The target is the GST C-terminal domain of rat hematopoietic prostaglandin D synthase. Its site is mostly helical, with an acidic stretch beside a patch of aromatic and aliphatic side chains. The binder is a nanobody, and both chains are numbered sequentially, without an antibody scheme. All structures and effects on binding described here come from computer prediction, not from experiment.

Target sequence: TELEQCQVDAVVDTLDDFMSLFPWAEENQDLKERTFNDLLTRQAPHLLKDLDTYLGDKEWFIGNYVTWADFYWDICSTTLLVLKPDLLGIYPRLVSLRNKVQAIPAISAWILKRPQTKL

Starting nanobody: QVQLQESGGGLVQPGSSLRLSCAASGFRRGIPAMHWVRQAPGKGPEWVSIISSKGTIVNYATSVKGRFSISRDNPSKTLYLQMNSLRPEDSAVYYCARYRPIIGDFDILGLELAYRGQGTQVTVSS

Co-folded model of the target and the binder:
């Protein structure tokens, strides 16, 4: 529905906004490390708390079916966990959502065929 | 359609200040996190500053930290870059830009340029 699409867009935009703050191409390694650390330790908990609250006891972020919001959460959190492996230690519901997304058979097959995002 | 238009550049002497503006329109749910980048002749783009959609998280390149200040006014859909203590090495075309995550094999590979304006020239010379 239009409401569900707006809700999906809101979750995706929230994730997009946060991931856009990382200076991935920064050549100054000291600045890059400080910025990444600040985002992961000081700012990410606010995002994660909001997402955890929004998910609540639901199986998926929006509706009764997996949506792009759930996939994008998995994509973004996969990157964040490489950077800070203990990031989701107090958010078992968000971890459970990752596990459900990753268990979808089409996702496993799709990983091998997924086109690279444009540069 | 997203449109970004920079203004406020000019020719100034070292030590001067300038305030750049970026008028943004066309974003469906408000203006997201935005960047200022600059490009001097013969060089690639250099990241200058970033501001979150709510304006609560800001960061700067080391070369400008302490001299430049990024801000935004969401009701007027405008971003700003206050540039103080300008140096000749700050001379460049300045762009406001939106970068978005590059999606790889179920991870984020980096950022890619989604939108930028035409830029505004800043020249600092004695």
């Amino acid at each position: 529905t239009e409401l569900e699409q707006c809700q999906v867009d809101a979750v995706v935009d929230t994730l997009d906004d946060f991931m856009s703050l990382f200076p991935w191409a920064e050549e100054n390694q000291d600045l890059k490390e400080r910025t990444f650390n600040d985002l992961l330790t000081r700012q990410a908990p606010h995002l994660l708390k909001d997402l955890d609250t929004y998910l609540g006891d639901k199986e998926w972020f929006i509706g009764n079916y997996v949506t792009w919001a759930d996939f994008y959460w998995d994509i973004c959190s996969t990157t964040l966990l490489v950077l800070k492996p203990d990031l989701l230690g107090i958010y078992p519901r968000l971890v459970s959502l990752r596990n459900k997304v990753q268990a979808i058979p089409a996702i496993s097959a799709w990983i091998l065929k997924r086109p690279q995002t444009k540069l | 359609q997203v449109q970004l238009q920079e203004s406020g550049g000019g020719l100034v002497q070292p030590g001067s200040s300038l305030r750049l503006s970026c008028a943004a329109s066309g974003f469906r749910r408000g203006i997201p996190a935005m960047h200022w980048v600059r490009q001097a002749p013969g060089k690639g783009p250099e990241w200058v500053s970033i501001i979150s959609s709510k304006g609560t998280i800001v960061n700067y390149a080391t070369s400008v930290k302490g001299r430049f200040s990024i801000s935004r006014d969401n009701p007027s859909k405008t971003l700003y870059l206050q540039m103080n203590s300008l140096r000749p090495e700050d001379s460049a075309v300045y762009y406001c830009a939106r970068y978005r995550p590059i999606i790889g094999d179920f991870d984020i590979l980096g950022l890619e340029l989604a939108y930028r304006g035409q830029g505004t020239q800043v020249t600092v010379s004695s």

At the start, CDR1 and CDR2 mainly face the target's Asp9, Asp13, Asp17 and Leu21, while CDR3 reaches across to its Met19, Trp24 and Ile75. Each design is made from the template, meaning the best sequence so far.

## Design 1: positions 105 and 108

With aspartate 105 mutated to asparagine and isoleucine 108 to leucine, affinity is estimated to be far lower than the template's. Binder Asp105 has no steady contact, whereas Ile108 nestles among the target's Met19, Trp24, Ile75, Cys76 and Thr79, with a backbone hydrogen bond to Thr79. The variant cannot be placed reliably. Leucine's different branching may fit poorly, but neither mutation is tested alone.

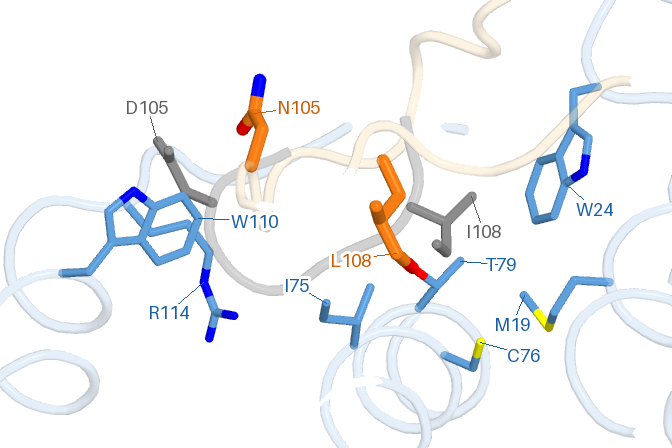
Isoleucine 108 to leucine and aspartate 105 to asparagine, with old side chains gray, new ones orange, and target residues, including Trp24, Ile75 and Trp110, blue. Here and below, any dashes link polar atoms that lie close in one sampled model; only those that persist from model to model count as bonds in the text.

## Design 2: position 112

If we mutate glutamate 112 to valine, the prediction is much looser binding. This CDR3 glutamate has no consistent target partner, and the variant's position is uncertain, so contacts do not explain the loss.

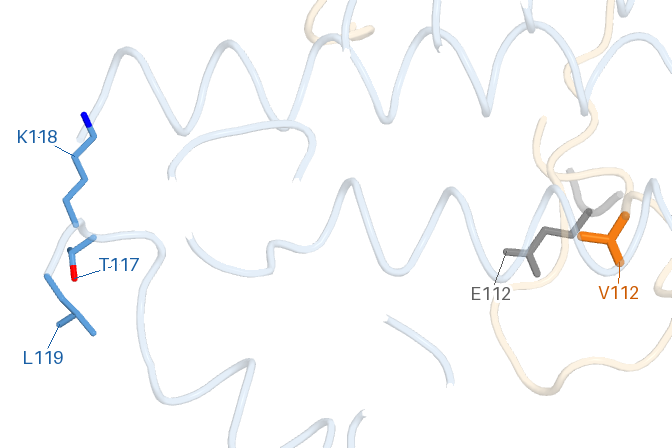
Glutamate 112 to valine, with target Thr117, Lys118 and Leu119.

## Design 3: positions 33 and 105

Following mutation of alanine 33 to serine and aspartate 105 to proline, the complex shows improved predicted binding. In CDR1, Ser33 keeps alanine's backbone hydrogen bond to target Asp17, and its hydroxyl allows further bonds to that residue. Pro105 only grazes target Ile75 and Arg114, while binder Ile108 gains contact with target Tyr72. The added hydrogen bonds are a plausible cause, though not an isolated one. Both mutations enter the template.

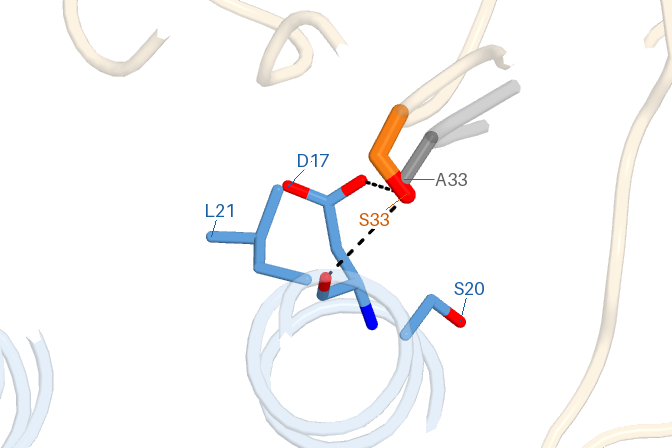
Alanine 33 to serine, with target Asp17, Ser20 and Leu21.

## Design 4: positions 29, 107 and 111

The variant with arginine 29 to histidine, aspartate 107 to glycine and leucine 111 to glutamine has an estimated affinity far below the template's. In the template, Arg29 of CDR1 lies against target Asp9 and forms a salt bridge with Asp13. In CDR3, Asp107 hydrogen-bonds to target Thr117, and Leu111 rests on target Ser20 and Trp24. No dependable arrangement emerges, perhaps because a charge pair, a hydrogen bond and a nonpolar contact are disturbed together.

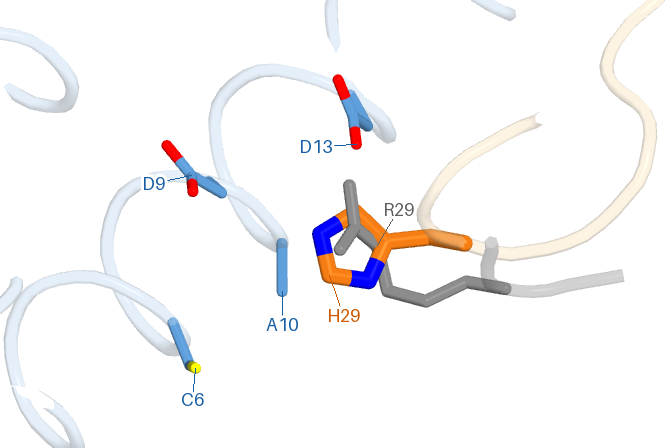
Arginine 29 to histidine, with target Asp9, Ala10 and Asp13.

## Design 5: positions 29 and 111

If we mutate arginine 29 to serine and leucine 111 to glutamine, we can expect looser binding. Serine cannot replace the salt bridge to target Asp13, and glutamine is a more polar neighbor for target Trp24. Either could account for the loss, and the new contacts are uncertain.

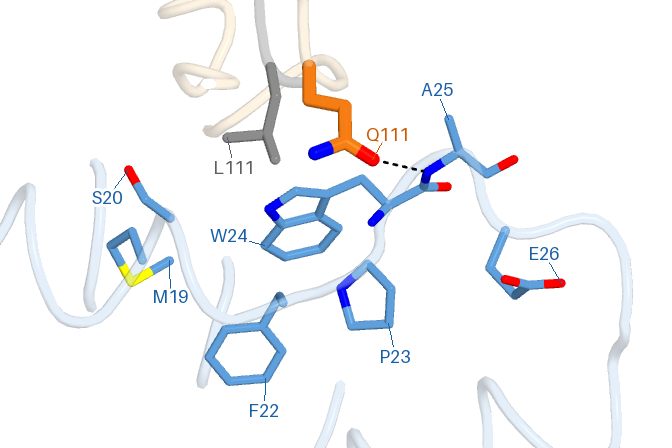
Leucine 111 to glutamine, with target Ser20 and Trp24.

## Design 6: position 108

After mutation of isoleucine 108 to aspartate, modelled binding is severely impaired. The nanobody no longer has a well-defined placement, and here a single mutation is responsible. The largely nonpolar patch around target Met19, Trp24 and Ile75 probably cannot compensate a carboxylate for the water it would shed.

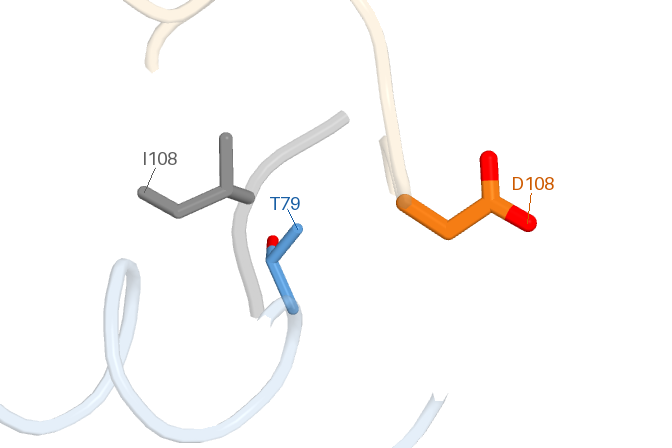
Isoleucine 108 to aspartate, with target Thr79 and the old binder overlaid on the new pose.

## Design 7: positions 98, 108 and 109

With arginine 98 mutated to histidine, isoleucine 108 to tyrosine and leucine 109 to glycine, estimated affinity is far lower than the template's. Of these CDR3 residues, Arg98 forms a salt bridge with target Asp16 and a hydrogen bond with Ser20, while Leu109 only brushes target Thr117. Histidine may lose the charge pairing, and tyrosine may crowd the space that Ile108 fills, but the predicted complex is too uncertain to tell.

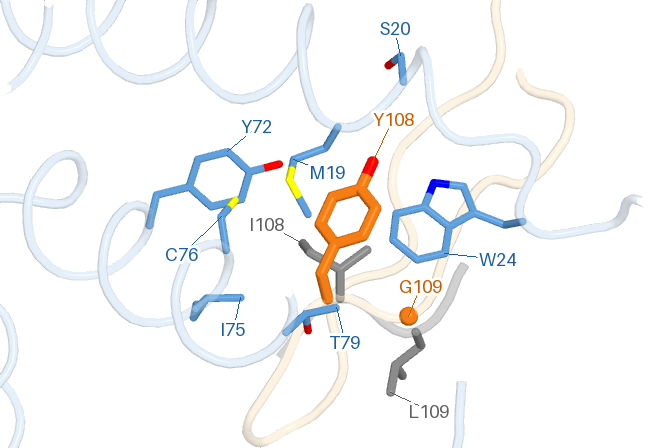
Isoleucine 108 to tyrosine and leucine 109 to glycine, with target Met19, Trp24 and Ile75.

## Design 8: positions 53, 57 and 106

If we mutate serine 53 to histidine, isoleucine 57 to tyrosine and phenylalanine 106 to tyrosine, the prediction is tighter binding. In CDR2, His53 retains a hydrogen bond to target Asp17 and also leans against it. Tyr57 keeps the contacts with target Leu21 and Gln43 and extends to Leu39.

In CDR3, Phe106 sits against target Trp110, Ile111 and Arg114, whereas Tyr106 only skims Ile75, Thr78 and Gln116. Binder Asn59 also loses contact with target Thr35, and Arg98 loses its salt bridge to target Asp16. Broader CDR2 packing may outweigh these losses, though no one mutation can be credited. All three are carried forward.

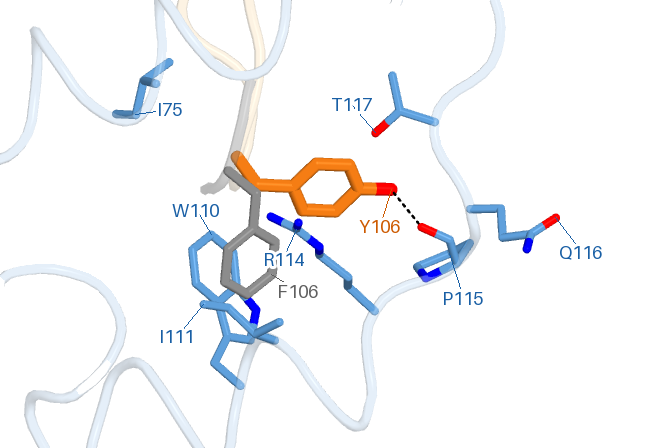
Phenylalanine 106 to tyrosine, with target Ile75, Trp110, Ile111 and Arg114.

## Design 9: positions 56 and 105

Following mutation of threonine 56 to leucine and proline 105 to methionine, predicted binding is essentially unchanged. Position 56 in CDR2 makes no steady contact either way. Met105 lies along target Trp110, Arg114 and Pro115, with a backbone hydrogen bond to Trp110, and binder Arg98 and Tyr106 gain bonds to target Asp17 and Asp74, respectively. However, binder Arg28 and Arg29 lose contacts with target Asp9, as does Ser52 with target Leu21. Gains and losses appear to cancel, and the template stays.

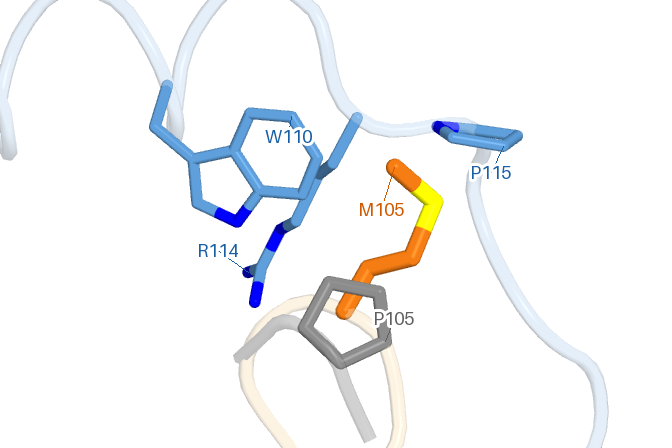
Proline 105 to methionine, with target Trp110, Arg114 and Pro115.

## Design 10: positions 57, 98 and 101

The variant with tyrosine 57 to threonine, arginine 98 to histidine and proline 101 to histidine is estimated to have much lower affinity than the template. Binder Arg98 is only lightly engaged at this stage, but Pro101 in CDR3 fits against target Asp16 and Met19. Replacing it may reshape the loop, and threonine lacks tyrosine's reach toward target Leu39. There is no trustworthy structure against which to check either idea.

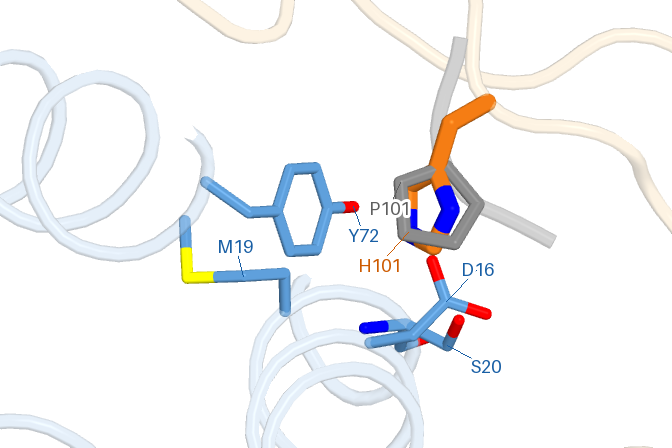
Proline 101 to histidine, with target Asp16, Met19 and Tyr72.

## Design 11: positions 52, 57 and 106

If we mutate serine 52 to asparagine, tyrosine 57 to asparagine and tyrosine 106 to tryptophan, we can expect far looser binding. The template's Ser52 and Tyr57 both touch target Leu21, a nonpolar surface that asparagines may cover poorly. Tryptophan's bulk could also contribute, and the variant's placement remains unresolved.

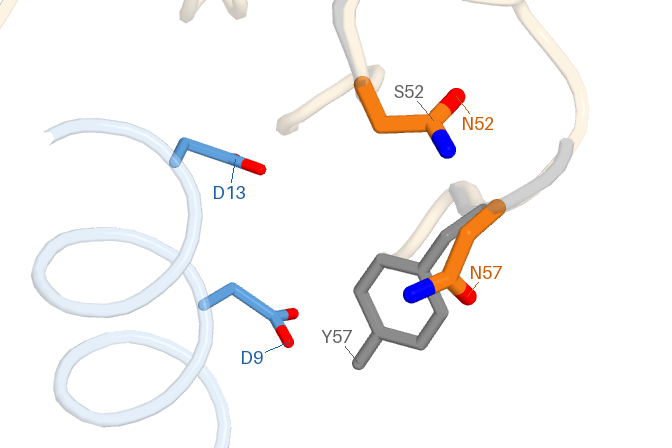
Tyrosine 57 and serine 52 to asparagine, with target Asp9 and Asp13 and the old binder overlaid on the new pose.

## Design 12: position 108

After mutation of isoleucine 108 to threonine, computed binding is greatly impaired. Threonine branches at the same carbon as isoleucine but is shorter and polar, and no convincing complex is predicted. The surface around target Met19 and Trp24 seems to need more hydrocarbon than it supplies.

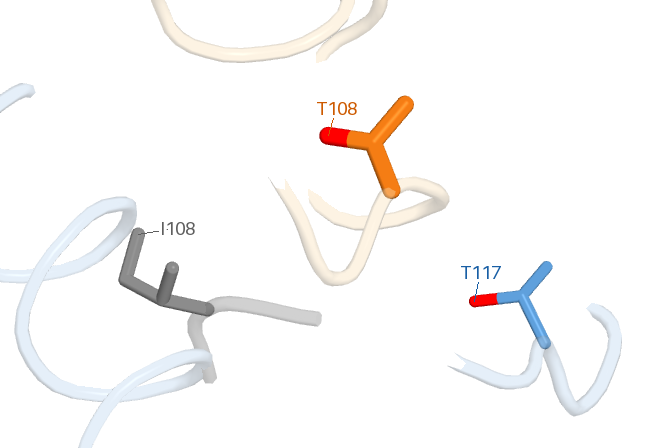
Isoleucine 108 to threonine, with target Thr117 and the old binder overlaid on the new pose.

## Design 13: positions 29 and 103

With arginine 29 mutated to asparagine and isoleucine 103 to tyrosine, estimated affinity falls far below the template's. Asparagine removes the charge that pairs with target Asp13. Ile103 in CDR3 is tucked against target Trp68, Tyr72 and Ile75, where a ring may be too large. The new contacts are unclear, and the two effects cannot be separated.

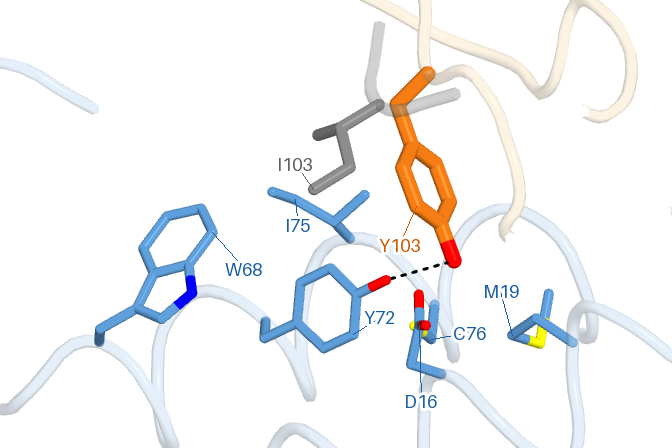
Isoleucine 103 to tyrosine, with target Trp68, Tyr72 and Ile75.

## Design 14: position 105

If we mutate proline 105 to aspartate, the prediction is slightly tighter binding. Proline has no steady contact here, while the restored aspartate meets target Trp110 and Pro115. Binder Arg29 gains packing against target Asp13, Arg98 a salt bridge to target Asp17, and Tyr106 a hydrogen bond to target Asp74, although Ile108 loses target Tyr72 and Ile75. Removing proline's backbone constraint may let CDR3 settle differently. This becomes the template.

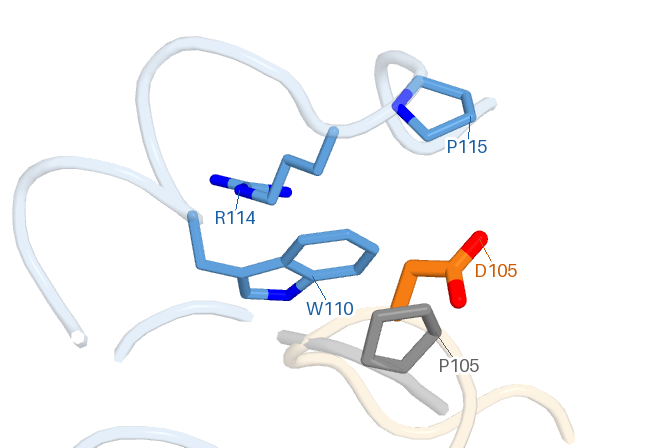
Proline 105 to aspartate, with target Trp110, Arg114 and Pro115.

## Design 15: positions 32, 108 and 110

Following mutation of proline 32 to tyrosine, isoleucine 108 to phenylalanine and glycine 110 to leucine, the complex shows much weaker predicted binding. Pro32 in CDR1 and Gly110 in CDR3 make only glancing contact with target Asp17 and Trp24, respectively. All three replacements add bulk, so crowding is plausible, particularly near target Trp24, but the variant cannot be positioned with confidence.

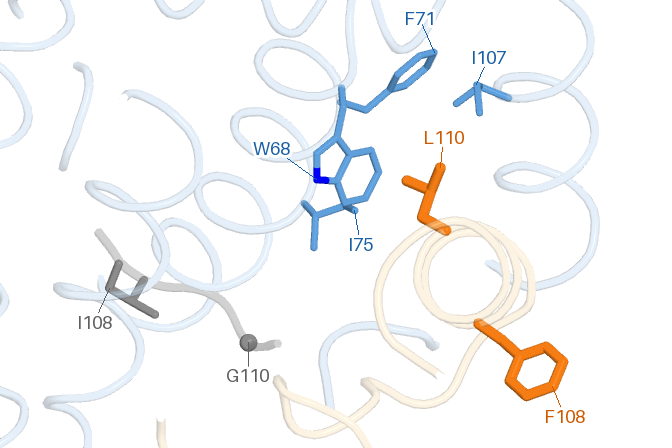
Isoleucine 108 to phenylalanine and glycine 110 to leucine, with target Trp68, Phe71 and Ile75 and the old binder overlaid on the new pose.

## What the target wants

The best overall is design 14: QVQLQESGGGLVQPGSSLRLSCAASGFRRGIPSMHWVRQAPGKGPEWVSIISHKGTYVNYATSVKGRFSISRDNPSKTLYLQMNSLRPEDSAVYYCARYRPIIGDYDILGLELAYRGQGTQVTVSS

It differs from the start by alanine 33 to serine, serine 53 to histidine, isoleucine 57 to tyrosine and phenylalanine 106 to tyrosine. Its predicted binding is far better than the starting nanobody's, with moderate confidence in the interface.

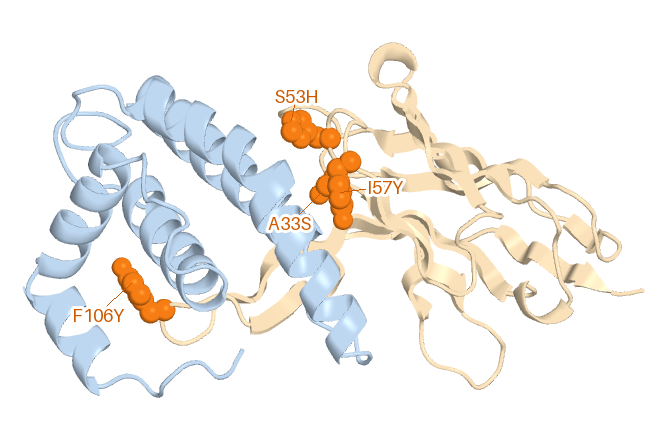
The final complex, with the target pale blue, the binder pale orange and side chains that differ from the start as orange spheres.

The predictions favor a nonpolar CDR3 core: Ile108 against target Met19, Trp24, Cys76 and Thr79, supported by Pro101, Ile103 and Leu111. Toward the target's acidic helix, they favor positive charge at binder positions 28, 29 and 98 and a small hydrogen-bonding residue at 33. The best design also has aromatic Tyr57 over target Leu21 and Leu39, and Tyr106 bonded to target Asp74, though the evidence for most of these positions comes from contacts or combined mutations.

Binder position 105 tolerates several side chains, with aspartate slightly ahead of proline. The clearest things to avoid are short polar or charged residues at 108 and valine in place of Glu112. Designs that enlarge position 108 or remove Arg29 also fare poorly in the predictions, always alongside other mutations.